User: The target is a TriTu family immunity protein from Capnocytophaga: MNTLSMIDVEPFIKEVLEKKIPEENIRSFGEHNQGIVVDFETETHLKRFTVWRDYLRCDYEALCIATDELSVYESEEFDNVEQLIGIFDRFYHNVSPSS

The starting antibody Fv, with heavy (HC) and light (LC) chains each numbered sequentially, is: VH: QVQLKESGPGLVAPSQSLSITCTVSGFSLTNNAVHWVRQPPGKGLEWLGIIARRGNKDYDSALMSRLSISKDNSKSQVFLKMNSLQSTDTAMYYCASKDYFSFYGLNYWGQGTLVTVSA VL: DVLMTQTPLSLPVSLGDQASISCRSSQIPTNPVDELALEWYLQKPGQSPKLLIYKVSNRFSGVPDRFSGSGSGTDFTLKISGVEAEDLGVYYCFQYIKGTGTFGGGTQLEIK

Co-folded model of the target and the binder:
């Protein structure tokens, strides 16, 4: 069980993600049963980034505002906070993951 | 509480035009797309079209020459127009929408308005 | 044009039975995310449709655990474990991708 390491760094993760998103574009930022979820808006997309506390995994999804269609849905595992922040940065800038 | 309500003419003669208004409350049309769906009596659901939150529109390909969807954000109204009505256009007409961030499915539906096309 | 084929068209069951409804899309996904644009709806007699399942397998809020969705590519399944009387009605699959929405033809679930 890896909850200790995530519990200790979760406030830092929240702070980092919140600072990367303009405040006016954050639509909700909170906890779900097993981690963190942030919903935010860019000029072109509605986005959701979910960090699962117990599985060291994140899910990210985007909806195209112009068409109202799902445009991205991915799930990635991470080993450390640096990798998690990198995943978020690619998602925020619409960079496709390595596949 | 989110509500959608369709209002239409009830009975319409063939070859005439249909106009239906979907009035929404509990959310803003600048934040939410609206779909139109119909159901002929005793038959299945048929998707007609969408107007996205920024005004982009798409229609069912078979009906697109006869359909027009528009909206007035300030009045919270979405409009469906259909020309050259035939008896096969008799149906219950629904408007439907999604939660802003909850899901990618249509979780809000109006109760529908019956339109009968009869000679 | 996209065609969504549902089987069976009518499904008589006894209460407590497992029910299984299939949906096949004629559209081969060109984008992996399009495989996830599959929803299930229930329309009870005299009512508007209600969302049951979104993104293939996710239950909408308030939907009982006896409902489960699965599938990939073009083939999708809705299962109901332990059918109850309140489950009566017509089930529809639905896709909205590339500017087009398409419902399946419907499956009527009825109690024997």
């Amino acid at each position: 069980m890896n909850t200790l390491s995530m519990i200790d760094v979760e406030p830092f993760i929240k702070e980092v993600l919140e600072k990367k998103i303009p405040e006016e574009n954050i639509r909700s930022f909170g906890e779900h049963n097993q981690g963190i979820v942030v919903d935010f808006e860019t000029e072109t997309h509605l986005k959701r980034f979910t960090v699962w506390r117990d599985y060291l995994r994140c899910d990210y999804e985007a909806l195209c505002i112009a068409t109202d269609e799902l445009s991205v849905y991915e799930s990635e595992e991470f080993d450390n906070v640096e990798q998690l922040i990198g995943i978020f940065d690619r998602f925020y800038h619409n960079v496709s993951p390595s596949s | 509480q989110v509500q959608l309500k369709e209002s239409g003419p009830g009975l319409v003669a063939p070859s005439q035009s249909l106009s239906i208004t979907c009035t929404v409350s509990g959310f803003s049309l600048t934040n939410n797309a609206v779909h139109w769906v119909r159901q002929p009596p005793g038959k299945g659901l048929e998707w007609l079209g969408i107007i996205a939150r920024r005004g982009n529109k798409d229609y069912d390909s078979a009906l697109m020459s006869r359909l027009s969807i528009s909206k007035d954000n300030s009045k919270s109204q979405v409009f469906l127009k259909m020309n050259s009505l035939q008896s096969t256009d008799t149906a219950m007409y629904y408007c439907a929408s999604k939660d802003y961030f909850s899901f990618y499915g249509l979780n809000y539906w109006g109760q529908g308005t019956l339109v009968t096309v009869s000679a | 044009d996209v065609l969504m084929t549902q089987t069976p068209l009518s499904l008589p069951v006894s209460l407590g039975d497992q029910a299984s409804i299939s949906c096949r899309s004629s559209q081969i996904p060109t984008n992996p995310v399009d495989e996830l644009a599959l929803e299930w709806y229930l329309q009870k007699p005299g009512q508007s449709p209600k969302l049951l399942i979104y993104k293939v397998s996710n239950r909408f809020s308030g939907v009982p655990d006896r409902f489960s969705g699965s599938g990939s590519g073009t083939d999708f399944t809705l299962k109901i474990s332990g059918v109850e009387a309140e489950d009566l009605g017509v089930y529809y699959c639905f896709q909205y991708i590339k500017g087009t929405g398409t419902f399946g033809g419907g499956t009527q679930l009825e109690i024997k």

Where do they meet?

Advisor: Mostly along the target's strands. The HC loops reach Arg27, Leu46, Ile65 and Asp68, while the LC loops cover the stretch from Thr67 to Tyr73. All structures and binding outcomes here are predictions from modeling, not measurements.

User: The first trial is HC Y100Q + LC K98G. What happens?

Advisor: HC Tyr100, in CDR-H3, packs and hydrogen-bonds with target Arg27; LC Lys98, in CDR-L3, makes a backbone hydrogen bond with target Glu69. The pair is predicted to improve binding and becomes the template. Both new residues hydrogen-bond to the same partners through backbone, so the contacts leave the gain unexplained.

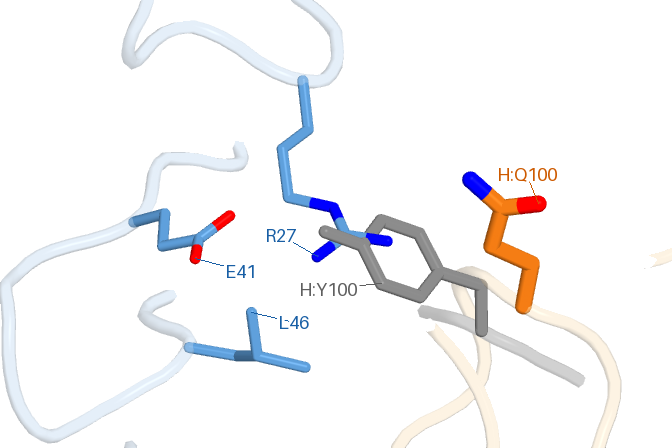
HC Y100Q near target Arg27, Glu41 and Leu46, with the old side chain gray, the new orange and target residues blue. Here and below, any dashes link polar atoms that lie close in one sampled model; only those that persist from model to model count as bonds in the text.

User: What about LC V33I + Y96V?

Advisor: Val33, in CDR-L1, rests on target Leu70, Ser71 and Val72. Tyr96 lies against target Glu69 and hydrogen-bonds to Thr67's backbone. This variant is expected to be a much weaker binder, and the template stays. No reliable pose emerges, but valine's side chain cannot hydrogen-bond, and isoleucine may crowd the strand.

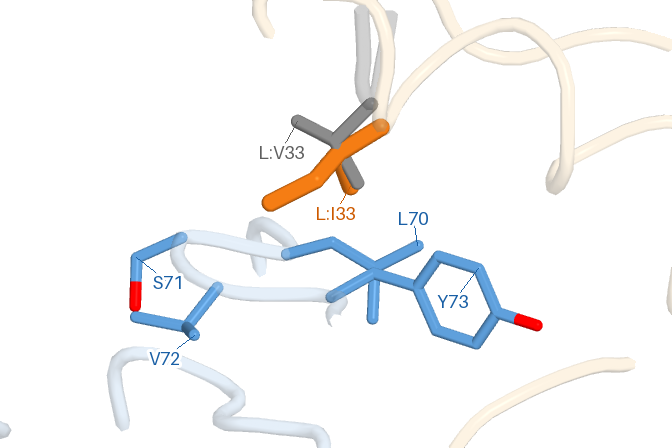
LC V33I beside target Leu70 through Tyr73.

User: And HC N56D + LC P32K + LC Y96R?

Advisor: HC Asn56, in CDR-H2, hydrogen-bonds to target Ala66's backbone, LC Pro32 has no steady partner, and LC Tyr96 meets Thr67 and Glu69. The calculation favors this set, making it the template. Asp56 packs on Ala66 and Lys32 on target Tyr73. Arg96 bonds to the Thr67 and Asp68 backbones and forms a salt bridge with Glu69. That charge pairing plausibly helps, although HC Asp58 now sits near the like-charged Glu69.

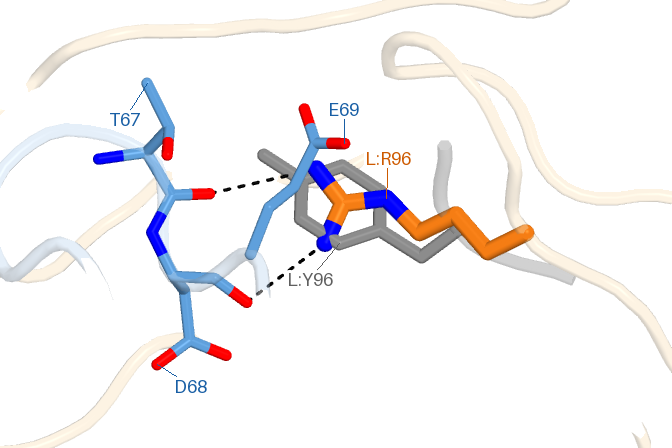
LC Y96R with target Thr67, Asp68 and Glu69.

User: How does HC D56N + LC R96Y + LC G98K fare?

Advisor: HC Asp56 touches target Ala66, LC Arg96 grips Thr67 through Glu69, and LC Gly98 grazes Glu69. These reversions are predicted to impair binding and are dropped. The starting hydrogen bonds return and HC Asp58's repulsion disappears, apparently too little to offset losing arginine's salt bridge and extra hydrogen bond.

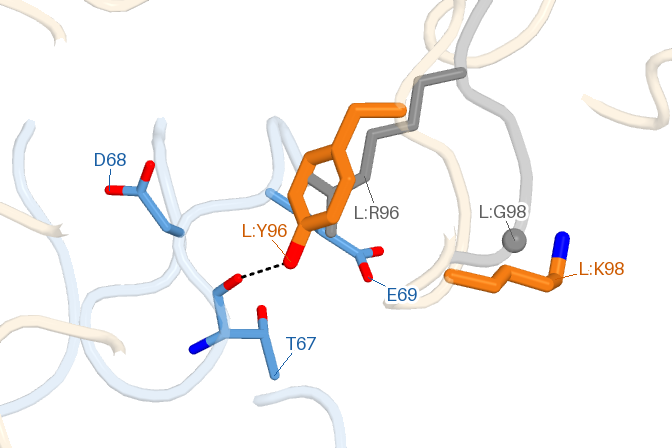
LC R96Y + G98K with target Thr67, Asp68 and Glu69.

User: What follows from HC A33F + R53L + Y104I?

Advisor: Ala33, in CDR-H1, contacts target Asp68, and Arg53 contacts Ile65. Tyr104 hydrogen-bonds to target Glu61 and leans on Leu70. The trio is disfavored by the calculation, so the template stands. Phe33 additionally reaches Leu46 and Ile65, and Leu53 keeps Ile65, but Ile104 has no lasting contact. Trading polar groups for hydrophobic ones may suit this acidic surface poorly.

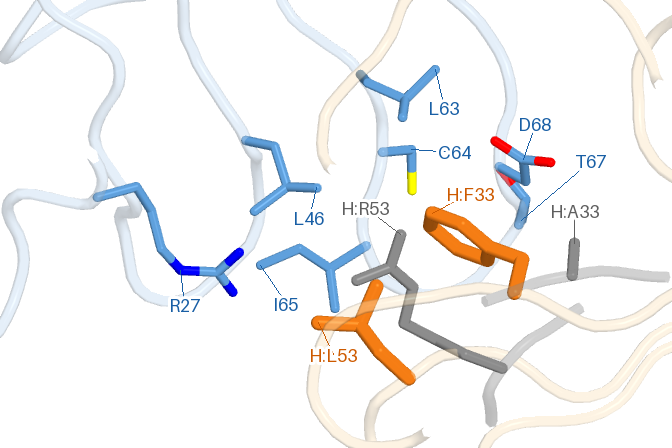
HC A33F + R53L near target Leu46, Ile65 and Asp68.

User: Next is HC Y104V + LC K32L + LC R96L.

Advisor: HC Tyr104 touches target Glu61 and Leu70, LC Lys32 touches Tyr73, and LC Arg96 pairs with Glu69. A far weaker binder is expected, and nothing carries forward. Val104 and Leu32 lose contact, while Leu96 merely packs against Asp68 and Glu69, probably shielding their charges from water without compensation.

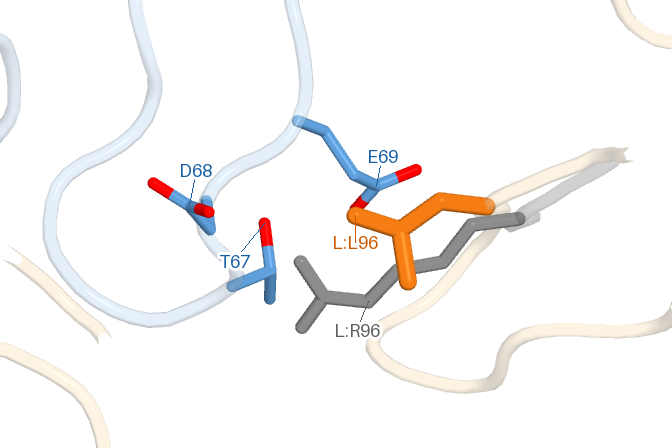
LC R96L near target Thr67 through Glu69, with the old binder overlaid on the new pose.

User: What does HC I50A + R53V + R54F do?

Advisor: In CDR-H2, Ile50 brushes target Thr67 and Asp68. Both arginines lie against Ile65, and Arg54 hydrogen-bonds to Glu43's backbone. The calculation strongly disfavors the set, which is discarded. The model finds no dependable placement; stripping two positive charges beside acidic residues is one possible cause.

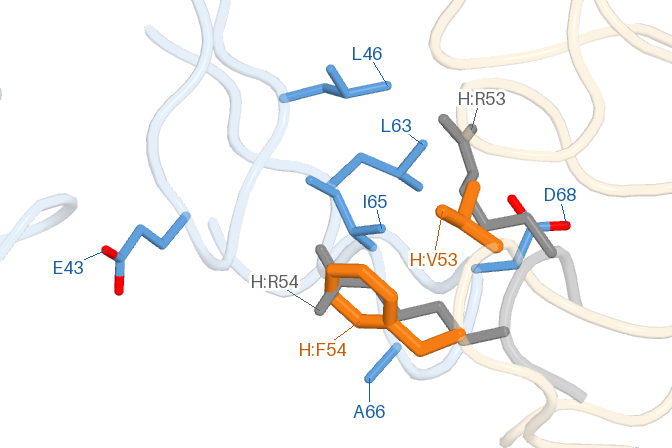
HC R53V + R54F near target Glu43, Ile65 and Asp68.

User: And HC A52L + LC K32V + LC V33L?

Advisor: HC Ala52 skims target Ile65 through Asp68, LC Lys32 meets Tyr73, and LC Val33 spans Leu70 through Tyr73. The replacements are predicted to impair binding severely, leaving the template unchanged. The pose is uncertain, though the leucines may be too bulky for these spots.

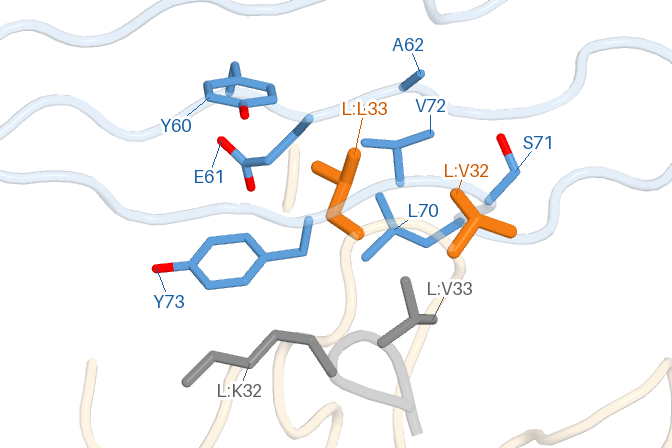
LC K32V + V33L near target Leu70 through Tyr73, overlaid on the earlier pose.

User: How about HC F101S + HC Y104M + LC G98T?

Advisor: HC Phe101 makes a backbone hydrogen bond with target Arg48, HC Tyr104 contacts Glu61 and Leu70, and LC Gly98 grazes Glu69. This design is expected to be a weaker binder and is set aside. Ser101 only brushes Asp39 and Arg48, Met104 disengages, and Thr98 adds little. The lost CDR-H3 contacts likely matter.

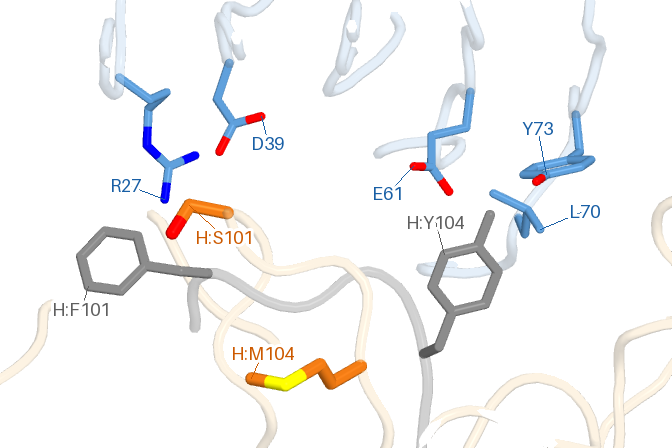
HC F101S + Y104M near target Asp39, Glu61 and Leu70.

User: What happens with HC I50L + A52S + Q100Y?

Advisor: Ile50 and Ala52 lightly touch the target around Thr67, and Gln100 has no steady partner in this template. The combination is predicted to improve binding and takes over as template. Leu50 remains peripheral, Ser52 packs on target Ala66, and Tyr100 hydrogen-bonds to Arg27 and Glu41. HC His35 gains a bond to Asp68, while HC Phe101 and Tyr104 lose theirs to Arg48 and Glu61. Since an earlier gain included removing Tyr100, its value may depend on its neighbors.

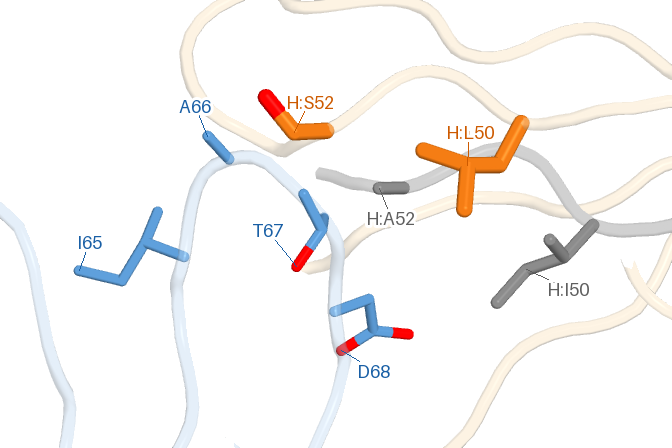
HC I50L + A52S beside target Ile65 through Asp68.

User: And HC Y104H + LC G98R?

Advisor: HC Tyr104 now lacks a steady contact, and LC Gly98 grazes target Glu69. The result is expected to be a stronger binder and becomes the template. His104 stays unengaged, while Arg98 makes a backbone hydrogen bond with Glu69. Its charge may help, but lysine made that bond in less favored designs, so the cause is uncertain.

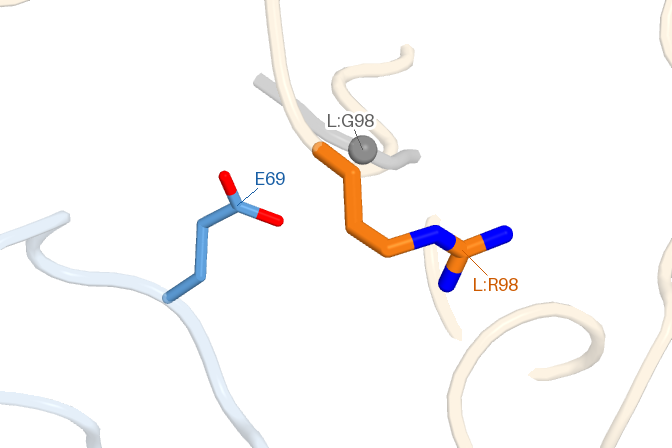
LC G98R beside target Glu69.

User: What of HC S52R + HC R53M + LC K32R?

Advisor: HC Ser52 rests on target Ala66, HC Arg53 packs on Ile65 and now forms a salt bridge with Glu41, and LC Lys32 brushes Tyr73 and Glu74. The calculation heavily disfavors this variant; the template holds. No trustworthy pose results. Arg52 may not fit, and methionine cannot supply the salt bridge.

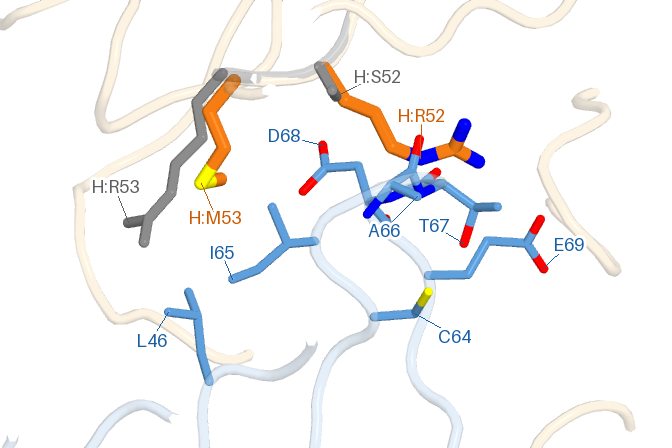
HC S52R + R53M near target Ile65 through Glu69, overlaid on the earlier pose.

User: How does HC Y100T + HC F103Y + LC I97M do?

Advisor: HC Tyr100 bonds to target Arg27 and Glu41, HC Phe103 lies across Lys47, Arg48 and Glu61 through Leu63, and LC Ile97 skims Glu69. The set is predicted to impair binding greatly and is dropped. Thr100 only grazes Leu46, and Met97 stays marginal. Tyr103 bonds to Lys47's backbone but leaves Ala62 and Leu63. Lost packing and Tyr100's missing bonds could both contribute.

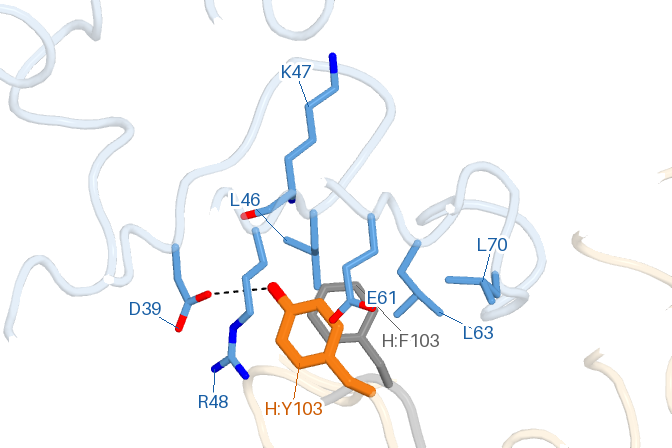
HC F103Y among target Lys47, Arg48, Glu61 and Leu63.

User: Next is HC R53P + LC I97L + LC G99L.

Advisor: HC Arg53 engages target Glu41 and Ile65; LC Ile97 and Gly99 just brush Glu69. A weaker binder is expected, so the template remains. Pro53 keeps only Ile65, and Leu97 changes little. Leu99 contacts Thr67 and makes a backbone bond with Glu69, but LC Arg98 loses its own. The missing salt bridge is a plausible cost.

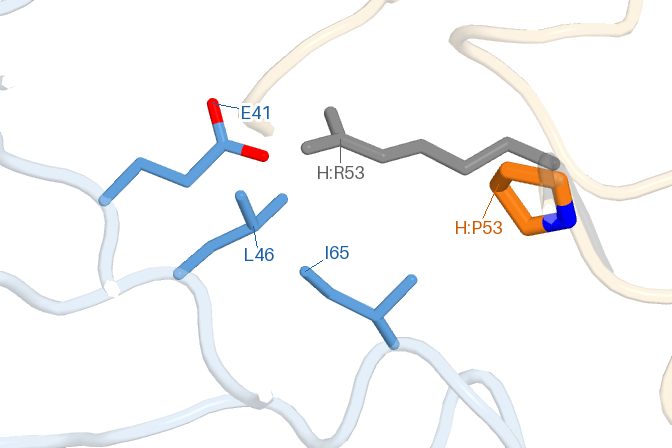
HC R53P near target Glu41, Leu46 and Ile65.

User: And HC R53P + F103R?

Advisor: Arg53 pairs with target Glu41, and Phe103 covers the patch around Arg48 and Leu63. This pair is strongly disfavored by the calculation and is not kept. Its placement is unreliable. Beyond proline's lost charge, Arg103 may be repelled by target Lys47 and Arg48.

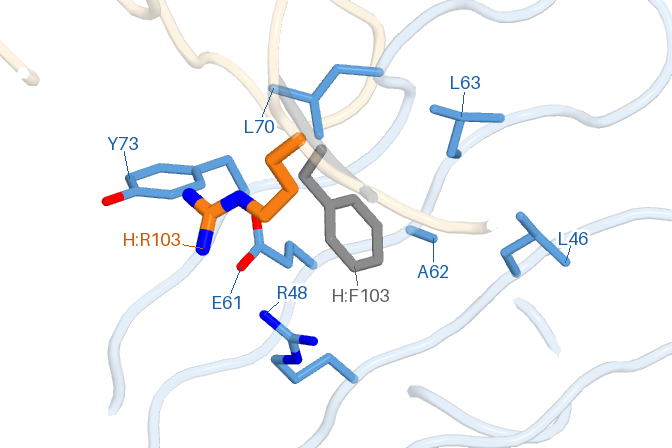
HC F103R near target Arg48, Glu61 and Leu63, overlaid on the earlier pose.

User: What about HC A33F + LC V33P?

Advisor: HC Ala33 touches target Asp68, and LC Val33 lies on Leu70 through Val72. The pair is predicted to impair binding, and the template stays. Phe33 adds Ile65 and Thr67, and Pro33 keeps valine's partners, so the contacts offer no clear explanation.

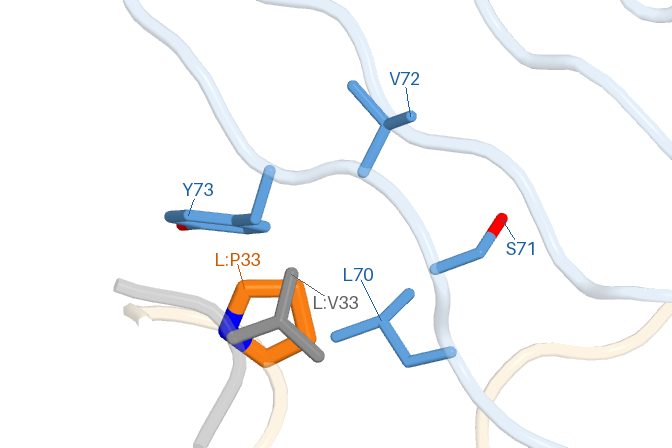
LC V33P beside target Leu70 through Tyr73.

User: Which design is best overall, and what does this target want?

Advisor: It carries HC I50L + A52S + N56D + Y104H and LC P32K + Y96R + K98R. It is expected to be a much stronger binder than the start, with moderate confidence in its modeled interface: VH: QVQLKESGPGLVAPSQSLSITCTVSGFSLTNNAVHWVRQPPGKGLEWLGLISRRGDKDYDSALMSRLSISKDNSKSQVFLKMNSLQSTDTAMYYCASKDYFSFHGLNYWGQGTLVTVSA VL: DVLMTQTPLSLPVSLGDQASISCRSSQIPTNKVDELALEWYLQKPGQSPKLLIYKVSNRFSGVPDRFSGSGSGTDFTLKISGVEAEDLGVYYCFQRIRGTGTFGGGTQLEIK

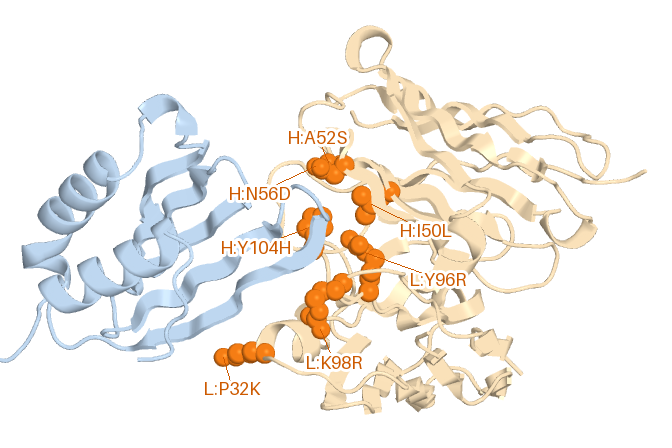
The final complex, target pale blue and binder pale orange, with side chains changed from the start as orange spheres.

The predictions favor positive charges facing the target's acids: LC Arg96 at Glu69, HC Arg53 at Glu41, HC Lys98 at Asp68 and LC Lys55 at Glu61. Hydrogen bonds from HC His35, HC Arg54, HC Tyr100 and LC Arg98 support them. Aromatic rings suit HC 101 and 103, over the target strands around Leu46 and Leu63, while compact residues suit HC 33, HC 52 and LC 33.

They disfavor hydrophobic replacements at HC 53 or LC 96, bulk at those compact positions, and disturbing HC Phe103. Because every trial combines replacements, each single-position preference remains an inference.